User: A tryptophan sits in a loop of the site I am studying on dehydratase GME11372 from Pestalotiopsis microspora. What does a nanobody need to bind there?

The target is: MSSQPAADDVIGCLAAVYDWAESFDTKDWDRLRTVLAPTMRIDYTQVMGKIWESMPADDFIPLASDPKFLGNPLLKTQHFIGASKWEKTSDDEITGRHQVRVAHQRYADSGMKEVAKKGHAHGGATTWFKRVDGVWKFAGLCPDIRWSEYNYDEMFGEN

The starting nanobody is: EVQLVESGGGVVQPGRSLRLSCAASGFRFDQHAMHWVRQAPGKGLEWIGNINILGSTYYNPSLKSLVTISRDDSTNTLYLQMNSLRAEDTAIYYCARGKGASGRNYGDLGYFDYWGKGTLVTVSS

Co-folded model of the target and the binder:
Amino acid sequence: MSSQPAADDVIGCLAAVYDWAESFDTKDWDRLRTVLAPTMRIDYTQVMGKIWESMPADDFIPLASDPKFLGNPLLKTQHFIGASKWEKTSDDEITGRHQVRVAHQRYADSGMKEVAKKGHAHGGATTWFKRVDGVWKFAGLCPDIRWSEYNYDEMFGEN
Amino acid sequence: EVQLVESGGGVVQPGRSLRLSCAASGFRFDQHAMHWVRQAPGKGLEWIGNINILGSTYYNPSLKSLVTISRDDSTNTLYLQMNSLRAEDTAIYYCARGKGASGRNYGDLGYFDYWGKGTLVTVSS
């Protein structure tokens, strides 16, 4: 039987997942560095056919900020994290399960006025958190996209 | 056993183009950034560039207009296309495996862990 985390643990994990999403949506990669655990479980089986059981944060950040991914300056996103459930799996580990929507909009040029494509993903996600020096850090995710709309499959890669 | 085997070297005239290949085996090629490095006679190692698992390429600024790196994850092969070759491009060219997926130290030769024996390119009239 999994244990329910204490309220302060949940507040800490909520802050971590907020900063994680906000970092992507504002392209604030310095903020992202502050919220990540040193190593992360990245289960992109559904979206890339790949899983990393222990990816260093220093390897994750350059990939996340890559121009073919979330670092595309013509791409705007909003990672909306909805209702959540939390399970404490050890003294220093928490798993989150969330409702998630991610809006994506790609602009035609740097004027950021004409929309070239849009695509949205709907579903959930599993997230992992580790307590590092008393602070809950974001330690990974597994997306669970249940459906998508418009040009979602074309949102990443080259312009 | 990790193996990286470069090929495609040889003698080539100035102004010509040459494509080098690197056959990789013994590891998950699609989970590593890959690098090209060269060493001219009597010189130190010079980083040419890399390509990460997303296919994004990064180059030494001094070589940027002369080279193109690509990868084919279905055949575990890394490529270096070199154009408008000059005598100063004479070197041993090495394929190197990045320690991670991103190639995060673009000009720092310390962020890769295996490399091949190299292939010699001689640019000579």

Reply: The target's Trp52, Met55, Leu63 and Phe69 offer nonpolar surface among charged residues, including Lys50, Glu53, Asp58, Asp59 and Asp66. Numbering runs sequentially along each chain, with no antibody scheme. All structures and outcomes here come from comparing computed models, not from measurement. Each mutant is made from and judged against the incumbent, the best design so far.

User: What does N52K+S102K do?

Reply: Binder Asn52 and Ser102 both touch target Leu63 and hydrogen-bond to target Asp66 and Asp59, respectively. Predicted affinity falls sharply. The mutant cannot be placed reliably, perhaps because lysines are too long here despite their complementary charge.

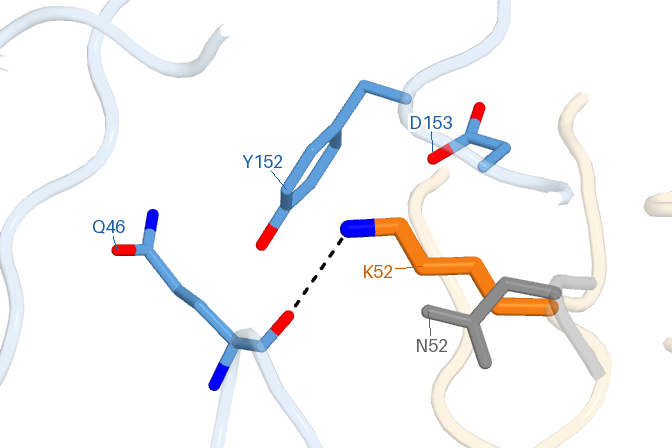
N52K near target Gln46, Tyr152 and Asp153, with the old binder laid onto the new pose, the old side chain gray, the new orange and target residues blue. Each close-up shows one of several predicted models, with close polar atoms joined by dashes; a bond that most other predictions lack is treated as absent in the text.

User: And A101P+R104D?

Reply: Binder Ala101 bonds through its backbone to target Asp59, and binder Arg104 rests against target Asp58. The pair is predicted to bind worse. The proline touches target Asp59 and Leu63, the aspartate finds no lasting partner, and binder Ser102 loses its bonds to Asp59. Repulsion from the acidic helix is plausible, though neither mutation is isolated.

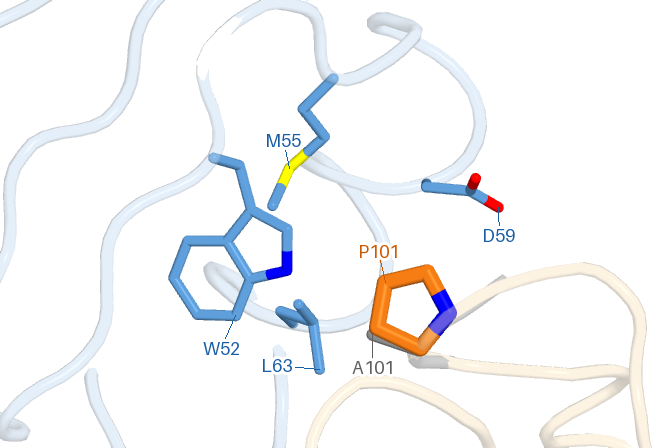
A101P with target Trp52, Met55, Asp59 and Leu63.

User: What about D30Y?

Reply: Binder Asp30, in CDR1, leans on target Lys50 and bonds to it through the backbone. Predicted affinity rises, making this mutant the incumbent. The tyrosine lies against target Lys50 and Trp52 and hydrogen-bonds to the Ile51 backbone. Binder Arg28, Asp73 and Arg104 gain salt bridges to target Glu53, Lys50 and Asp59, respectively. The ring probably covers loop surface that a short carboxylate cannot.

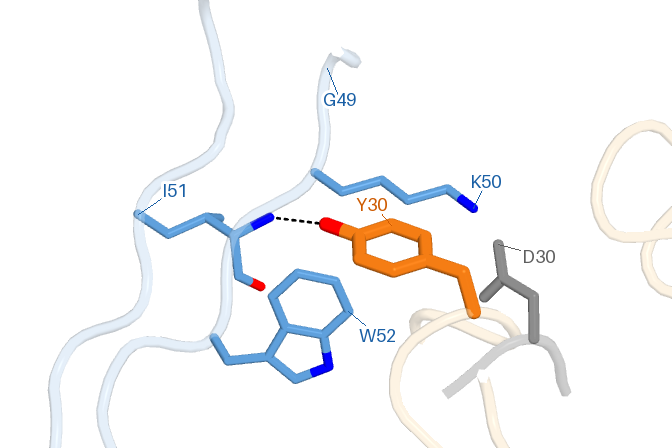
D30Y beside target Gly49, Lys50, Ile51 and Trp52.

User: How does L54Y fare?

Reply: Binder Leu54, in CDR2, sits against target Leu63 and Asp66. The mutation is predicted to be very damaging. Tyrosine keeps both contacts and reaches target Phe69, but binder Arg28 and Arg104 lose their salt bridges. Its bulk may shift the whole nanobody.

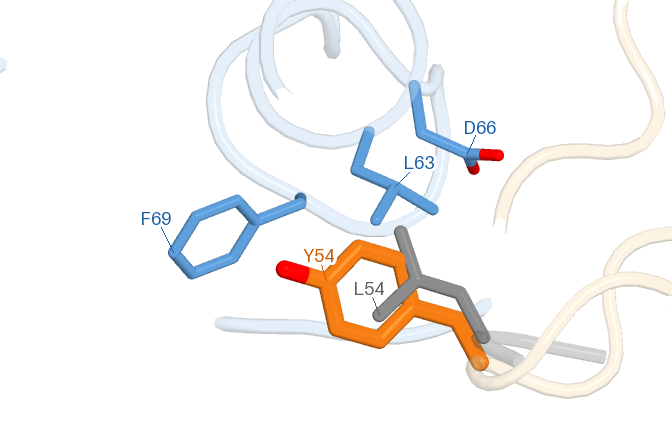
L54Y with target Leu63, Asp66 and Phe69.

User: What happens with I53V+A101P?

Reply: Binder Ile53 touches target Trp52 and Leu63, while binder Ala101 has its backbone bond to target Asp59. This is a better predicted binder and becomes the incumbent. Valine keeps the isoleucine's partners, and proline nestles among target Trp52, Met55, Asp59 and Leu63. Binder Gln31 and Tyr111 gain hydrogen bonds to target Trp52 and Asp59, respectively. The smaller valine may leave room for the proline ring, but the credit belongs to the pair.

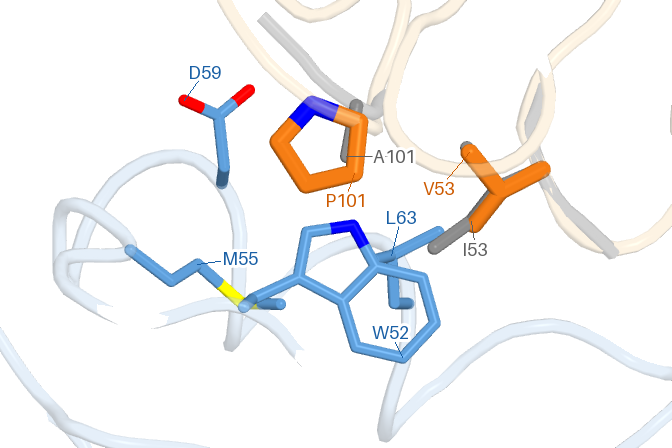
I53V+A101P with target Trp52, Met55, Asp59 and Leu63.

User: And L54K+G55D?

Reply: Binder Leu54 contacts target Leu63 and Asp66, and the neighbouring glycine's backbone bonds to target Lys68. The mutant is predicted to bind far worse. No dependable arrangement emerges. Burying charge against Leu63 could be costly, as could losing glycine's backbone freedom.

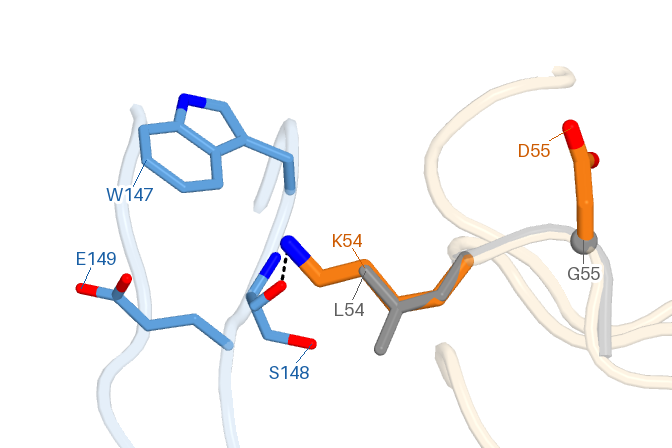
L54K+G55D near target Trp147, Ser148 and Glu149, with the old binder laid onto the new pose.

User: What does N52Y+S102R do?

Reply: Binder Asn52 and Ser102 bond to target Asp66 and Asp59 while touching Leu63. Replacing them is predicted to diminish binding greatly. The nanobody's placement becomes uncertain, as with the lysines, which suggests that at least one position lacks room for a large side chain.

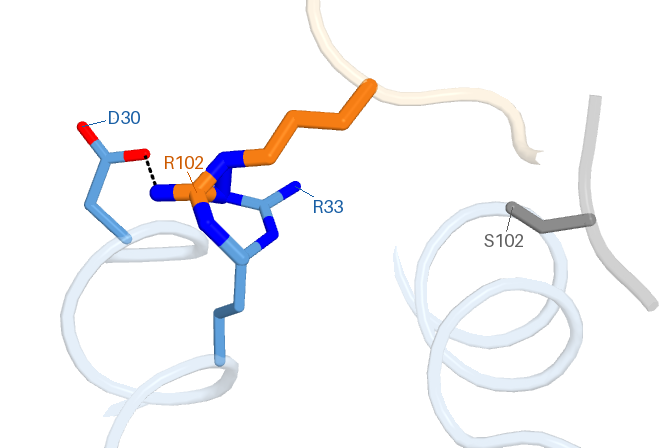
S102R near target Asp30 and Arg33, with the old binder laid onto the new pose.

User: How about N105Y?

Reply: Binder Asn105, in CDR3, has no consistent target contact. Predicted affinity falls slightly. Tyrosine finds no partner either, and the effect seems indirect: binder Tyr30 leaves target Trp52, binder Gln31 loses a bond to target Glu53, and binder Arg104 gives up its salt bridge while reaching target Pro62.

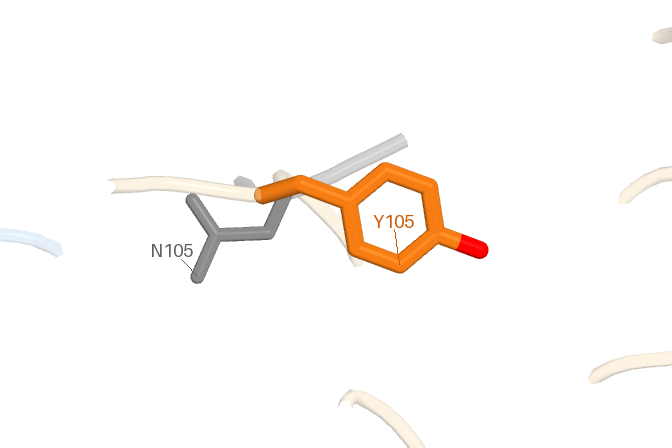
N105Y, with no target residue close enough to draw.

User: And D108N+Y111G?

Reply: Binder Asp108 has no regular target partner, whereas binder Tyr111 hydrogen-bonds to target Asp59. The pair is predicted to be slightly advantageous and is carried forward. Neither new residue holds a target contact, and binder Arg104 loses its salt bridge, so the contacts do not explain the gain.

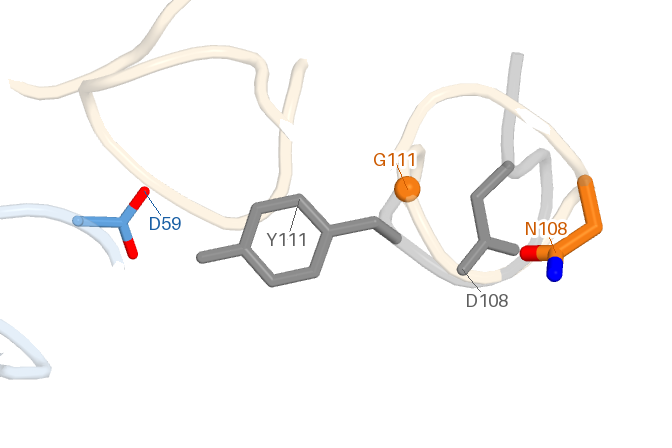
D108N+Y111G with target Asp59.

User: What about R28K?

Reply: Binder Arg28 forms a salt bridge with target Glu53. The swap is predicted to be tolerated, with essentially no change, so the incumbent stays. Lysine only grazes target Ile51, and binder Gln31 loses its bond to Glu53. Binder Arg104 regains its bridge to target Asp59, which may compensate.

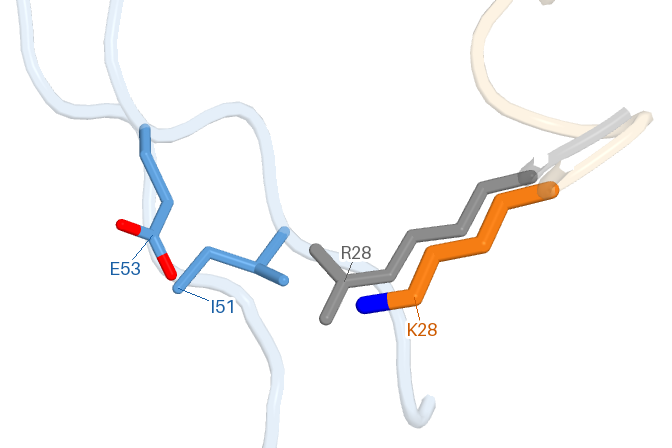
R28K with target Ile51 and Glu53.

User: What happens with Y30D?

Reply: Binder Tyr30 covers target Lys50 and Trp52 and bonds to the Ile51 backbone. Predicted affinity falls steeply on reversal. Aspartate retains only the Lys50 contact, binder Arg28 loses its salt bridge, and binder Gln31 parts from target Trp52. The tyrosine apparently helps seat its CDR1 neighbours too.

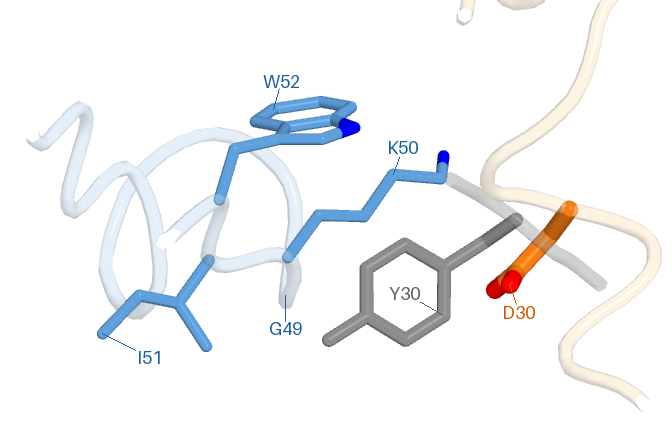
Y30D beside target Gly49, Lys50, Ile51 and Trp52.

User: How does Y106R+F112L fare?

Reply: Neither Tyr106 nor Phe112, both in the binder's CDR3, keeps contact with the target. The mutations are predicted to boost binding slightly, giving a new incumbent. The replacements also lack stable partners, but the bridge from binder Arg104 to target Asp59 returns. A shift in loop shape or added positive charge near an acidic surface might be responsible.

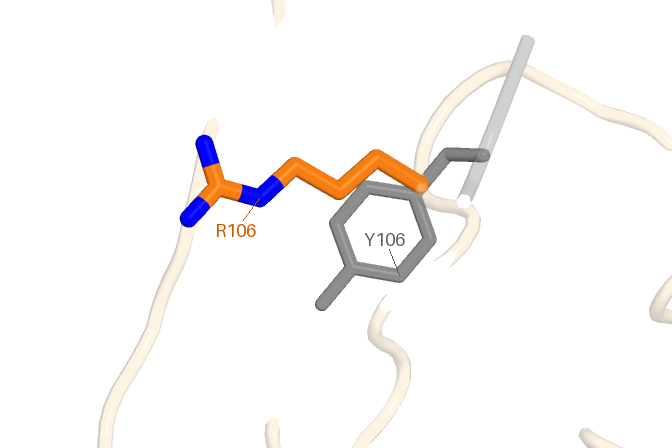
Y106R, with no target residue close enough to draw.

User: And Q31L+V53Y?

Reply: Binder Gln31 lies on target Trp52 and hydrogen-bonds along Ile51, Trp52 and Glu53. Binder Val53 touches target Trp52 and Leu63. This mutant is a much poorer predicted binder, with no trustworthy docked position. Leucine cannot make side-chain hydrogen bonds, and tyrosine may overfill the valine's space; either could be responsible.

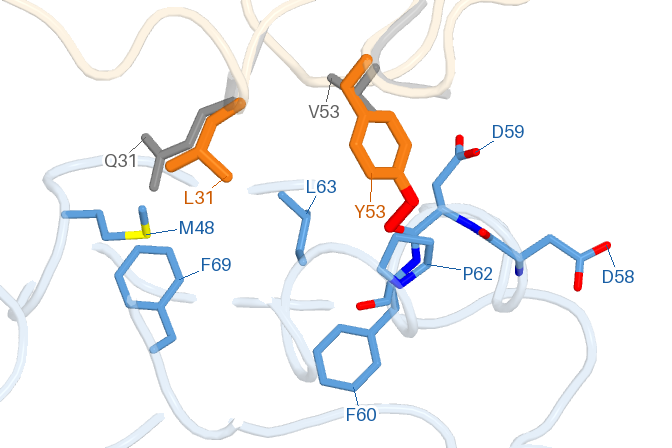
Q31L+V53Y near target Met48, Asp59, Leu63 and Phe69, with the old binder laid onto the new pose.

User: What does P101Y+R104Y do?

Reply: Binder Pro101 fits among target Trp52, Met55, Asp59 and Leu63. Binder Arg104 bonds to the target's Asp58 backbone and pairs with Asp59. The change is predicted to be severely damaging. Binder Tyr101 reaches target Pro56 but loses Leu63, and binder Tyr104 touches only target Pro62. Binder Leu54 gains nonpolar contacts while Arg28 and Gln31 lose polar ones, suggesting that the rings displace the nanobody.

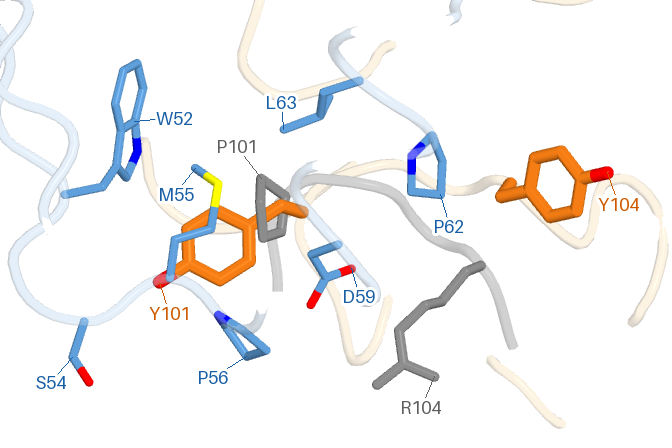
P101Y+R104Y with target Trp52, Met55, Pro56, Asp59, Pro62 and Leu63.

User: What about L54M+R104N?

Reply: Binder Leu54 rests on target Leu63 and Asp66, and binder Arg104 holds target Asp58 and Asp59. The mutant is predicted to bind worse. Methionine touches target Met48, Leu63 and Phe69, while asparagine meets only target Pro62. Binder Tyr30 and Gln31 also lose contacts. The missing charge may matter, but so may the methionine.

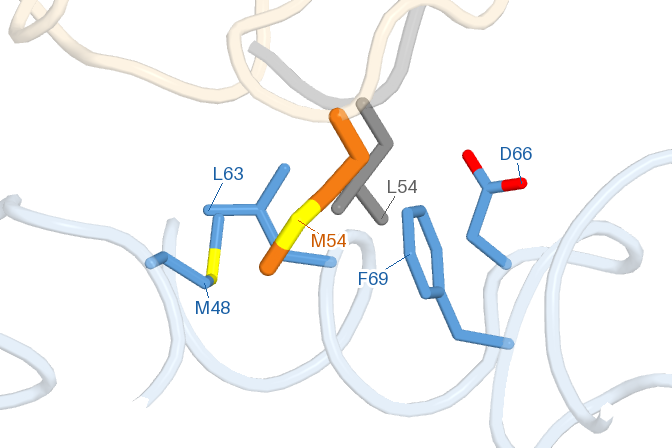
L54M with target Met48, Leu63, Asp66 and Phe69.

User: And L54M alone?

Reply: This replaces the same leucine against target Leu63 and Asp66. Predicted affinity falls here too. Methionine trades target Asp66 for Phe69, and binder Gln31 and Arg104 lose hydrogen bonds to target Glu53 and Asp58, respectively. As with tyrosine, a longer reach seems to disturb the fit elsewhere.

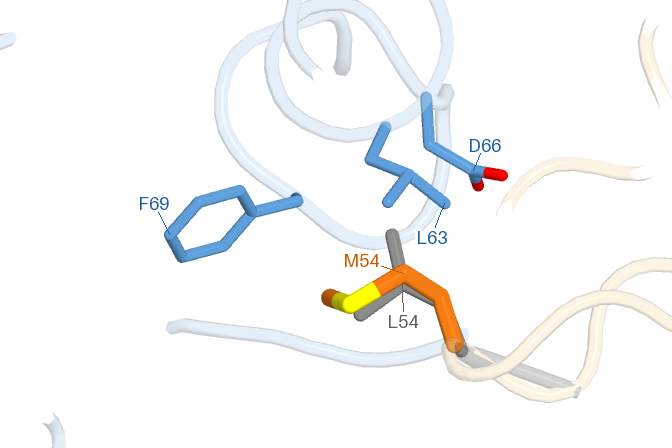
L54M with target Leu63, Asp66 and Phe69.

User: How does Q31V+S102R fare?

Reply: Binder Gln31 bonds along the target's Trp52 loop, and binder Ser102 bonds to target Asp59 while touching Pro62 and Leu63. The pair is predicted to diminish binding heavily. No convincing complex results. Valine lacks the glutamine's amide, and arginine probably crowds the helix, though their effects cannot be separated.

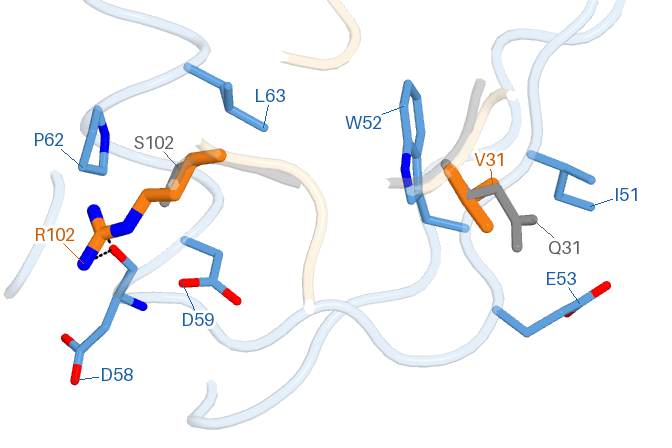
Q31V+S102R with target Ile51, Trp52, Glu53, Asp59, Pro62 and Leu63.

User: What happens with R28K+G110N?

Reply: Binder Arg28 pairs with target Glu53, and binder Gly110 has no persistent contact. Predicted affinity is about unchanged, and the incumbent remains. Lysine again brushes target Ile51, asparagine finds no partner, and binder Gln31 loses its bond to Glu53. The salt bridge appears dispensable, at least when lysine keeps the charge.

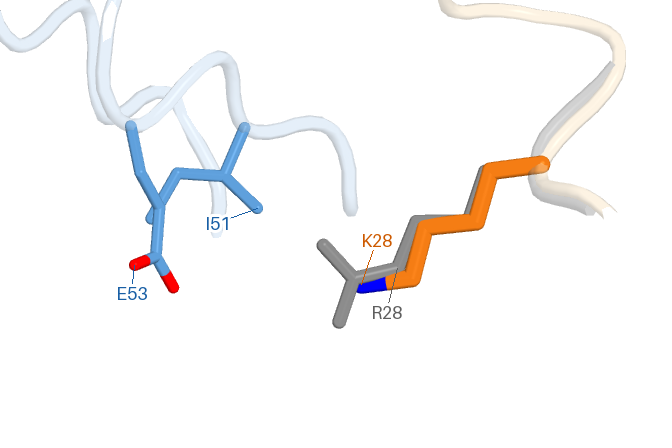
R28K beside target Ile51 and Glu53.

User: Which design comes out best overall?

Reply: It carries D30Y+I53V+A101P+Y106R+D108N+Y111G+F112L and is predicted to bind far better than the start, with a confidently modelled interface.

Its sequence is: EVQLVESGGGVVQPGRSLRLSCAASGFRFYQHAMHWVRQAPGKGLEWIGNINVLGSTYYNPSLKSLVTISRDDSTNTLYLQMNSLRAEDTAIYYCARGKGPSGRNRGNLGGLDYWGKGTLVTVSS

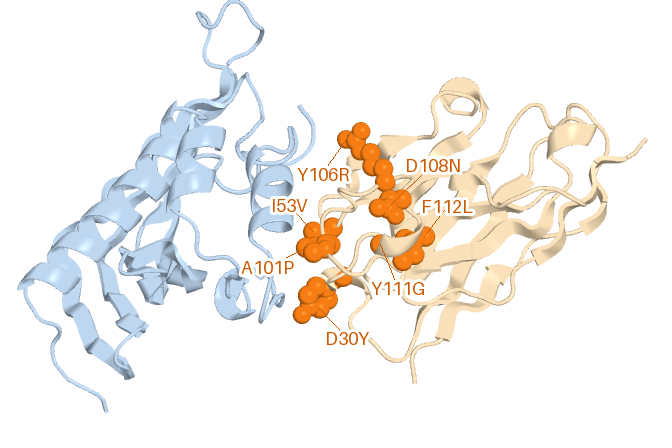
The whole final complex, with the target pale blue, the binder pale orange and side chains that differ from the start as orange spheres.

User: So what does this target want from a binder?

Reply: The predictions favor covering target Trp52 and Leu63 with closely fitting side chains, surrounded by polar bonds. The clearest case is tyrosine at binder position 30, supported by both the mutation and its reversal. Binder Val53 and Pro101 are favored as a compact nonpolar pair, and leucine at 54 is preferred to methionine or tyrosine.

Around that core, the models keep binder Gln31 along the Trp52 loop, Asn52 and Ser56 against target Asp66, Gly55 against target Lys68, and framework Asp73 against target Lys50. The binder's small Ser102 and positive Arg104 face target Asp59. These assignments are less certain, because those positions change only in pairs or not at all.

The predictions disfavor aspartate at binder position 30, and combinations that enlarge 52, 53 or 102, put charges at 54 and 55, or remove Gln31 or Arg104. Positive charge suits this largely acidic site only where the side chain seems to fit, and a new local contact can come with greater losses elsewhere.